Side-chain swaps in a minibinder against sirohydrochlorin chelatase

The starting design was a 70-residue minibinder, modelled with its first and third helices lying against a sirohydrochlorin chelatase from Propionibacteriales. Every structure and every change in binding described here came from computation, with nothing measured.

Target sequence: MRLVSVAHGTRHATGNDVAARITAAAGERLGVPAVASYVELAEPLFADVMAAGSGAVVPLLLSTGYHVRHDLPRMVGAGLLGRPLGPDPLLAQAQAERLREVGAEPGRPVVLVAAGSSDPVADRDQRLAAQYLGEEWGAPVQVATLAGRGRRPVEVVTPDHAVSLYLLSPGFFADRARRESGCELVSEVLGDHRLVVELVVQRYRALTQARVSA

Starting binder: MSPAERVEDLHDEIEAEFLNDASRSAIKALWQRLRRAHNAGYLSKEEYREMAKLLLKSMARAIEREAEQR

Predicted structure:
Amino acid sequence: MRLVSVAHGTRHATGNDVAARITAAAGERLGVPAVASYVELAEPLFADVMAAGSGAVVPLLLSTGYHVRHDLPRMVGAGLLGRPLGPDPLLAQAQAERLREVGAEPGRPVVLVAAGSSDPVADRDQRLAAQYLGEEWGAPVQVATLAGRGRRPVEVVTPDHAVSLYLLSPGFFADRARRESGCELVSEVLGDHRLVVELVVQRYRALTQARVSA
Amino acid sequence: MSPAERVEDLHDEIEAEFLNDASRSAIKALWQRLRRAHNAGYLSKEEYREMAKLLLKSMARAIEREAEQR
């Protein structure tokens, strides 16, 4: 069964390239055909991919926002629709590695910076992501958001903090987060981190193995 | 910041807000910024159409979300 990933899409190729790299790496590990697709703004469109054939669908999304609840079920057709990547303890491990890469020592106060949303469901997901990171990192983790609900990084981040960028790809929000964080230690985005790829593999296996067990 | 840099920044912000479930008030504020850039002559016809399309989709989705929450 082919792996179909789905991201929102962007007009900036560097953002779409991250989704393509994650998908290719996951497909290679699974030994299956794999295609990255996009809800909007980039080709191939998810709806067109699913119209041409079924597959196991893994959303490359860090929260259960409007797209997960509304758009993806309408477009999946006969395919199997998996859970979004986030929140998940594997993402917390990847975030901790990204923090160490920029010199943050475990236990240093951290602010998790997310894109945000006006959808209240995103608040729960962000709190759970911060909880997972706190368990991994060994300290409580505060949340700040770049848009939508919640407090902005300028309201939360102090020079004693490190910032975990809870974003999959580079782009406008990653750039804004770097500008608005009042500390020196700002992690890279998650990107195609090996644990992100591992999580996609796990989501795919959960879809295909659950069907066998049922 | 140059006018071209301001236009690119606005386009990126509209896209980011569209992707992250912008509220109706945020969308209205972005509409006003788009209109100001258009009236100032900073936008090509194509740039205006692209950004306006995203804002219209964003508004439709915001209305759907609000109706769902009722």

The binder's first helix brought Glu8, Asp12 and Glu15 up to the target's Arg11, and Glu13 up to its Arg176, while also resting on the target's Phe172 and Phe173. In the following loop, binder Asp21 hydrogen-bonded to target Ser117 and Ser118. The third helix lay by the target's Tyr66, His67 and His70. Each step was made on, and compared with, the best design so far, called the incumbent.

Step 1. Applied together to the starting design, H11N and E68D were predicted to be about neutral for binding. The binder's His11 had rested against the target's Arg11, and asparagine hydrogen-bonded to it instead. In helix 3, the shorter Asp68 gave up a salt bridge to target Arg69. Binder Glu8 and Asp12 also lost their bridges to Arg11. Gains and losses may have cancelled, and neither swap was kept.

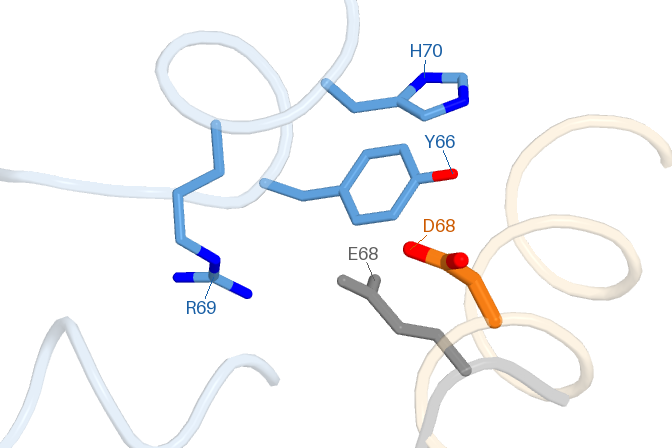
E68D is shown near target Tyr66, Arg69 and His70, with the old side chain gray, the new one orange and the target's residues blue. Each close-up shows one of several predicted models, with close polar atoms joined by dashes; only those that persist from model to model count as bonds in the text.

Step 2. The next swap was E17Y, and the result was a tighter predicted binder than the incumbent. Glu17, in the binder's first helix, had only grazed the target's Ala147. Tyrosine lay against Ala147 and Phe173 and hydrogen-bonded to target Arg176. A ring plausibly suited this largely nonpolar patch better than a carboxylate did. This design became the incumbent.

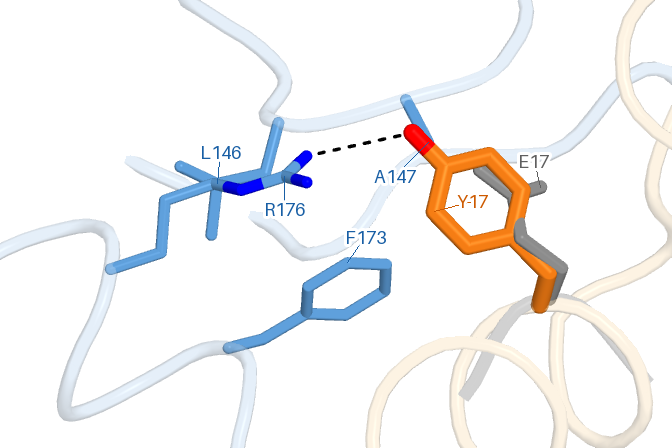
E17Y is shown with target Leu146, Ala147, Phe173 and Arg176.

Step 3. The computed affinity conferred by H11W and E68A trailed that of the incumbent. Tryptophan leaned on the target's Arg11 much as histidine had. Ala68 touched target Tyr66, but could not keep the glutamate's salt bridge to Arg69 or its hydrogen bond to His70. Either the added bulk or the lost polar contacts could have been responsible, and the pair was dropped.

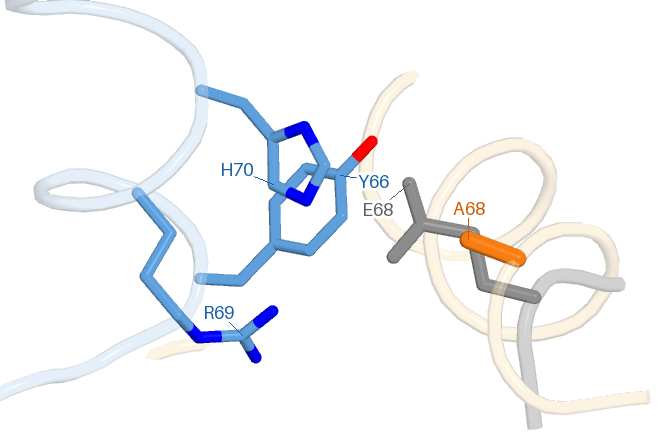
E68A is shown with target Tyr66, Arg69 and His70.

Step 4. When H11R was applied to the binder, predicted binding went down sharply. The new arginine still touched the target's Arg11, but now set one positive charge beside another, and binder Glu15 stopped packing against that same target residue. Repulsion was the likely cause, at a spot the binder otherwise surrounded with acids. His11 stayed.

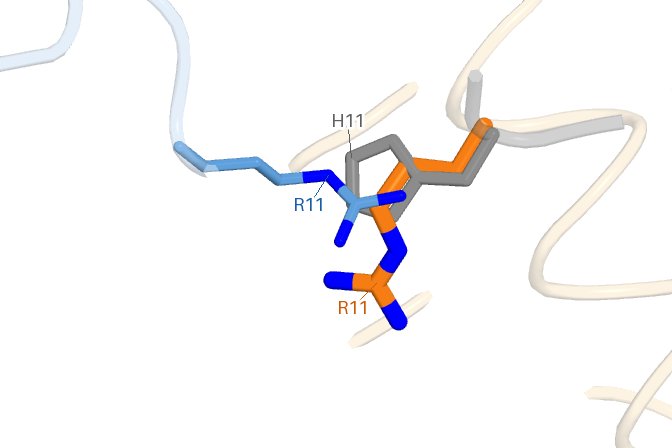
H11R is shown beside the target's Arg11.

Step 5. Once E64L was introduced, the modelled interaction persisted essentially unaltered. Glu64, in the binder's third helix, had both hydrogen-bonded to and rested on target Tyr66, whereas leucine hardly reached it. Those contacts apparently contributed little, and the incumbent stood.

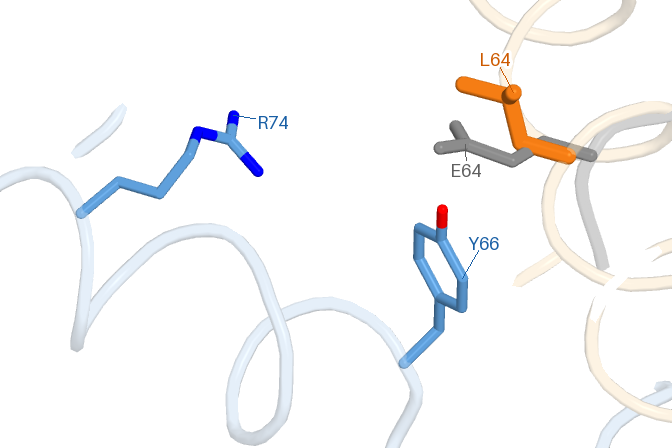
E64L is shown with target Tyr66 and Arg74.

Step 6. After the binder underwent F18Y and D21S, its complex was expected to form less readily. Tyr18 kept the phenylalanine's contact with target Glu40 and added a hydrogen bond to it. In the binder's loop, Ser21 retained the backbone bonds to target Ser118 and removed a negative charge near Asp119, but lost the aspartate's hydrogen bond and packing with Ser117. That loss was a reasonable suspect, although the swaps were never separated. Both were discarded.

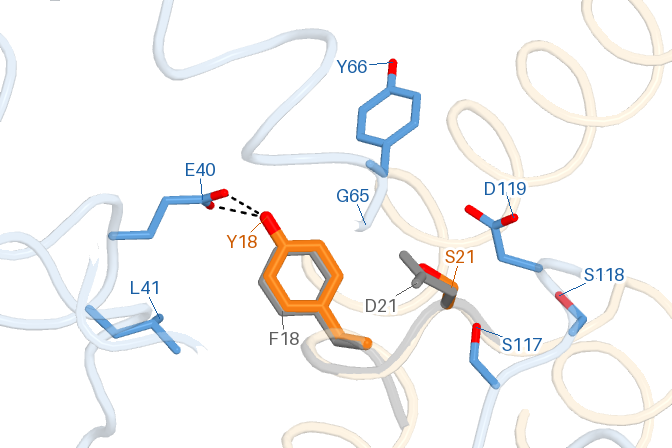
D21S and F18Y are shown with target Glu40, Leu41, Gly65, Tyr66, Ser117, Ser118 and Asp119.

Step 7. Applied to the incumbent, D12E strongly disfavored binding in the model. The binder's Asp12 had bridged to target Arg11, hydrogen-bonded to His12 and packed against His12 and Phe172. Glutamate kept the latter contacts but lost the salt bridge, and binder Glu15 no longer packed against Arg11. The charge was unchanged, so the extra methylene probably put the carboxylate out of position. Asp12 remained.

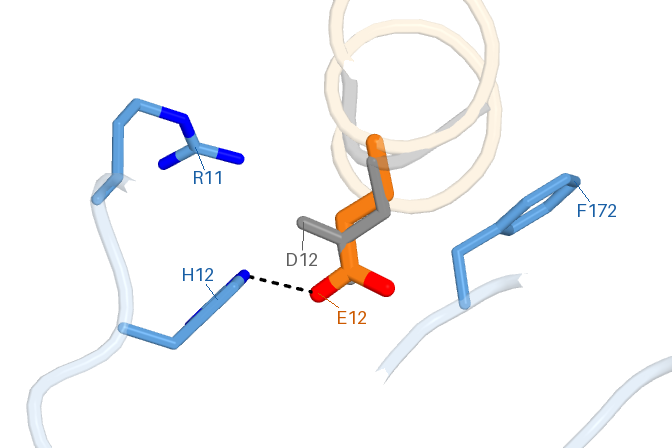
D12E is shown among target Arg11, His12 and Phe172.

Step 8. With Y17H, the design was predicted to bind about as tightly as the incumbent. Histidine only brushed the target's Ala147, Phe173 and Arg176, all of which tyrosine had engaged. The contacts did not explain this tolerance. Perhaps the earlier gain owed as much to replacing glutamate with a neutral ring as to tyrosine's particular bonds. Tyr17 was retained.

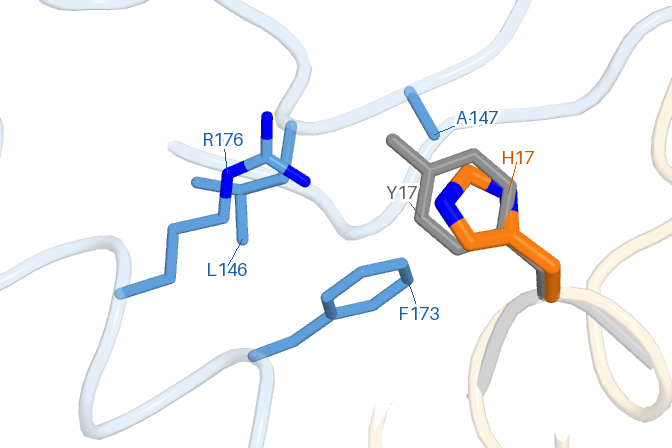
Y17H is shown with target Leu146, Ala147, Phe173 and Arg176.

Step 9. The predicted affinity conferred by E64D roughly equalled that of the incumbent. Aspartate kept the charge but fell short of the target's Tyr66, giving up both the hydrogen bond and the packing. As with leucine, this seemed to cost little, and the incumbent was unchanged.

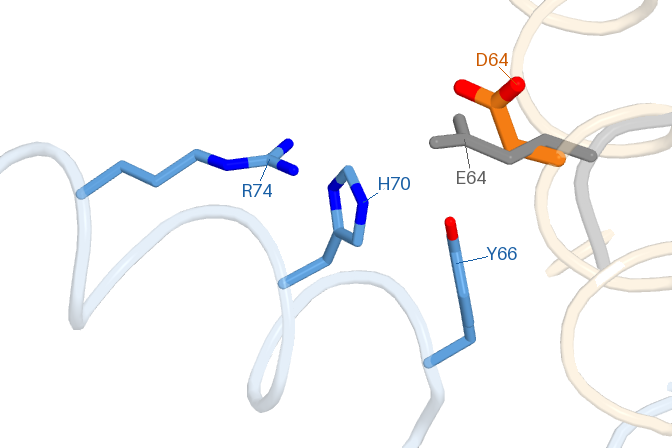
E64D is shown with target Tyr66, His70 and Arg74.

Step 10. When H11L was applied, computed binding went down. Leucine packed against the target's Arg11 as histidine had, but offered its guanidinium group no polar partner. Further off, binder Asp21 shifted its packing from target Ser117 to Asp119, and binder Arg61 lost a salt bridge to target Glu40. Position 11 seemed to need more than nonpolar contact, though the distant changes blurred that reading. The swap was dropped.

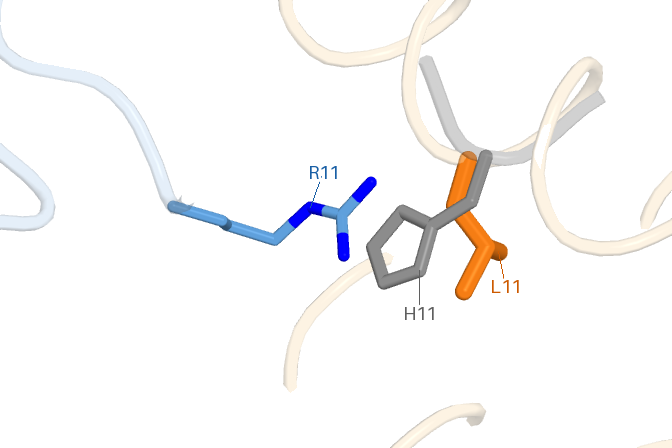
H11L is shown next to the target's Arg11.

Step 11. Once E13V was introduced, the predicted interaction weakened greatly. Valine still touched the target's Phe172, but the glutamate's salt bridge to Arg176 was gone. Binder Tyr17 also lost its hydrogen bond to Arg176, and binder Asp12 its packing on target His12. Glu13 may have held the arginine in place for its neighbor, and valine's branched side chain also suits a helix less well. Glu13 stayed.

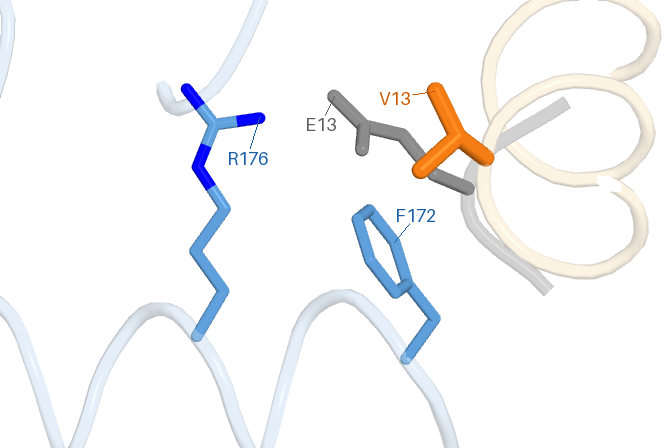
E13V is shown with target Phe172 and Arg176.

Step 12. After E13D and E68Y, the complex was expected to form far less readily. Asp13 preserved the salt bridge to target Arg176 but no longer packed against Phe172. Tyr68 lay on target Tyr66 and His70, in place of the glutamate's polar bonds to Arg69 and His70. The blame could not be divided, but the result fitted the idea that position 13 needed both charge and reach. Neither swap was kept.

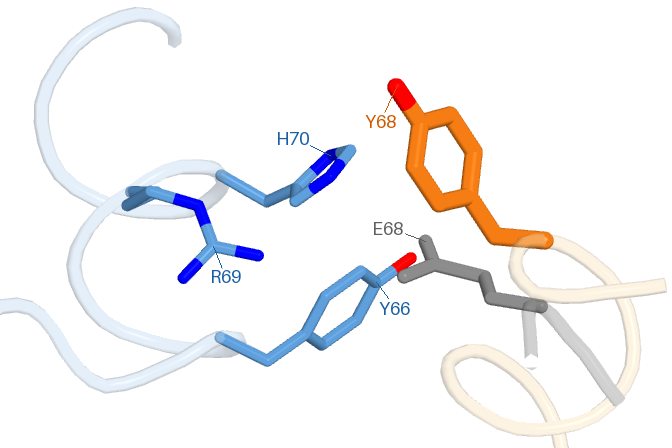
E68Y is shown with target Tyr66, Arg69 and His70.

Step 13. Applied to the incumbent, F18H favored binding in the model. Phe18, in the binder's first helix, had simply rested against target Glu40. Histidine kept that contact and added a hydrogen bond, while binder Leu19 gained packing on target Leu41. A polar ring was plausibly a better neighbor for a carboxylate. Tyrosine had also bonded to Glu40, but its own effect had been obscured by D21S. The design carrying Tyr17 and His18 became the incumbent.

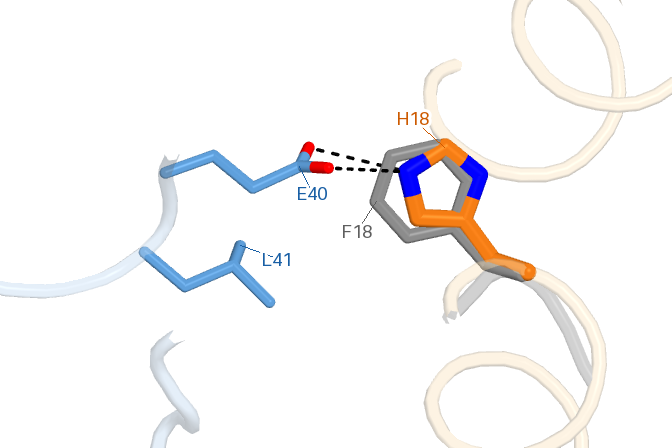
F18H is shown with target Glu40 and Leu41.

Step 14. D12E was evaluated on this new background, and it gave a looser predicted binder than the incumbent. Of the aspartate's contacts with target Arg11, His12 and Phe172, glutamate kept only the packing on Phe172. Binder Glu13 also lost its bridge to target Arg176. Both attempts had broken this position's bridge to Arg11, which suggested that the site called for the shorter acid. Asp12 was retained.

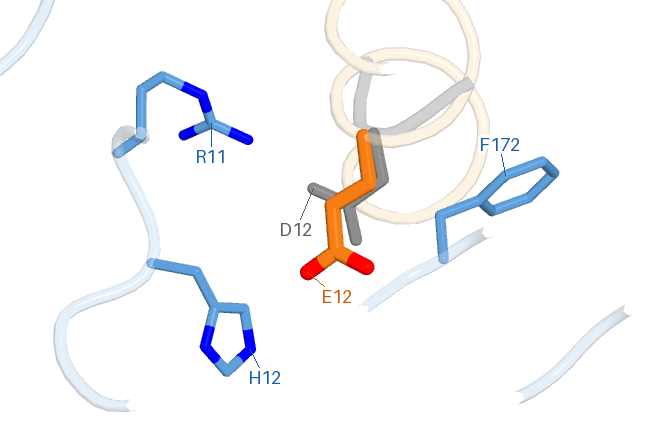
D12E is shown on the His18 background with target Arg11, His12 and Phe172.

Step 15. The modelled affinity conferred by D9V and H11R trailed that of the incumbent. Binder position 9 scarcely touched target Phe172 as either aspartate or valine. Arginine again put a like charge beside the target's Arg11, which again lost its packing with binder Glu15. Given its effect alone in step 4, H11R was the likelier cause. The pair was discarded.

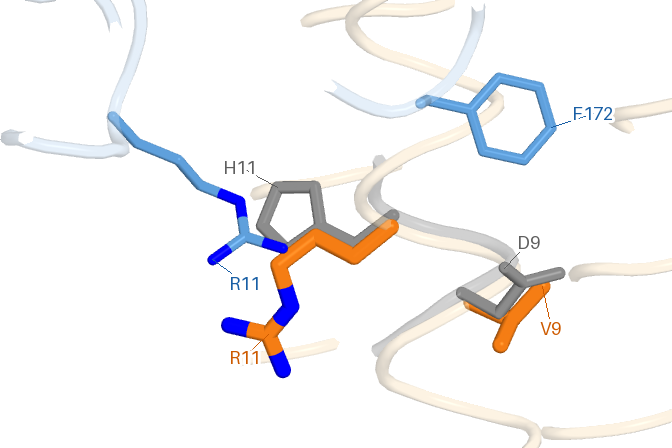
H11R and D9V are shown with target Arg11 and Phe172.

Step 16. When E64Q was applied, predicted binding stayed about flat. In this incumbent the binder's Glu64 merely packed on target Tyr66, and glutamine made little contact with it. A nonpolar residue, a shorter acid and an amide had now all been tolerated here. Glu64 was left in place.

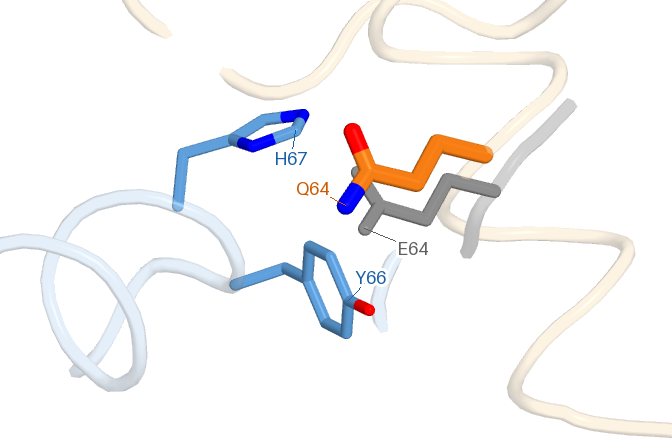
E64Q is shown with target Tyr66 and His67.

Step 17. Once L19A and A26E were introduced, the computed interaction strengthened. The binder's Leu19 had touched target His8, Glu40 and Leu41, while alanine touched only His8. In helix 2, where Ala26 had made no lasting contact, glutamate reached the backbone of target Gly148 and hydrogen-bonded to it. Binder Asp21 also gained a bond to the backbone of target Tyr66. The new bonds may have helped, or the smaller residue may have let the binder settle, but neither swap was tested alone. Both were kept.

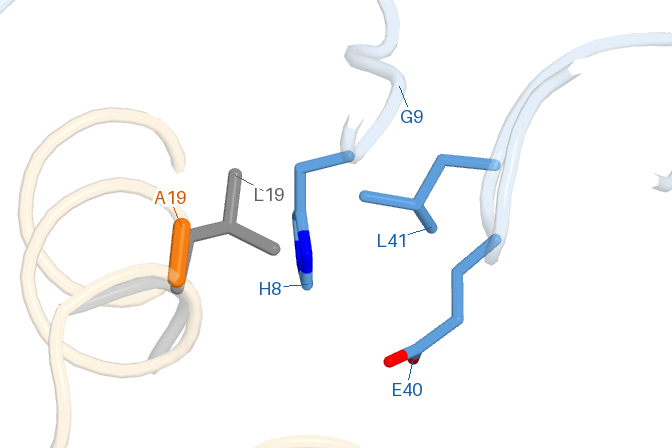
L19A is shown with target His8, Gly9, Glu40 and Leu41.

That design was the best overall. It carried E17Y, F18H, L19A and A26E, and was predicted to bind far better than the start, with a confidently modelled interface.

Final binder: MSPAERVEDLHDEIEAYHANDASRSEIKALWQRLRRAHNAGYLSKEEYREMAKLLLKSMARAIEREAEQR

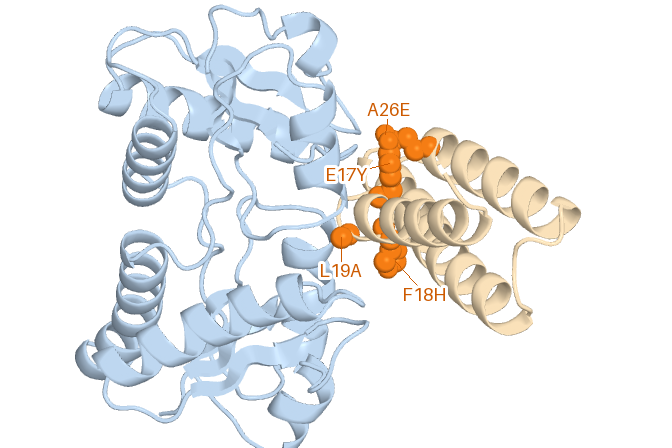
The whole final complex is shown with the target pale blue, the binder pale orange and the side chains that differ from the start as orange spheres.

The predictions favored a binder whose first helix met the target's arginines with acids of the proper length: aspartate at 12 for Arg11 and His12, and glutamate at 13 to span Phe172 and Arg176. They favored a neutral ring at binder position 17, near target Ala147 and Phe173, and histidine at 18 to hydrogen-bond with target Glu40. At binder position 11 they favored a modest polar side chain such as histidine.

Alanine at binder position 19 and glutamate at 26 were supported only as a pair. The case for keeping the binder's Asp21 against target Ser117 and Ser118, and its Glu68 near target His70, likewise rested on combined swaps, while position 64 accepted everything tried. What the predictions most clearly advised against was a positive charge or a purely nonpolar side chain facing the target's Arg11, a longer acid at binder position 12, and giving up the glutamate at 13.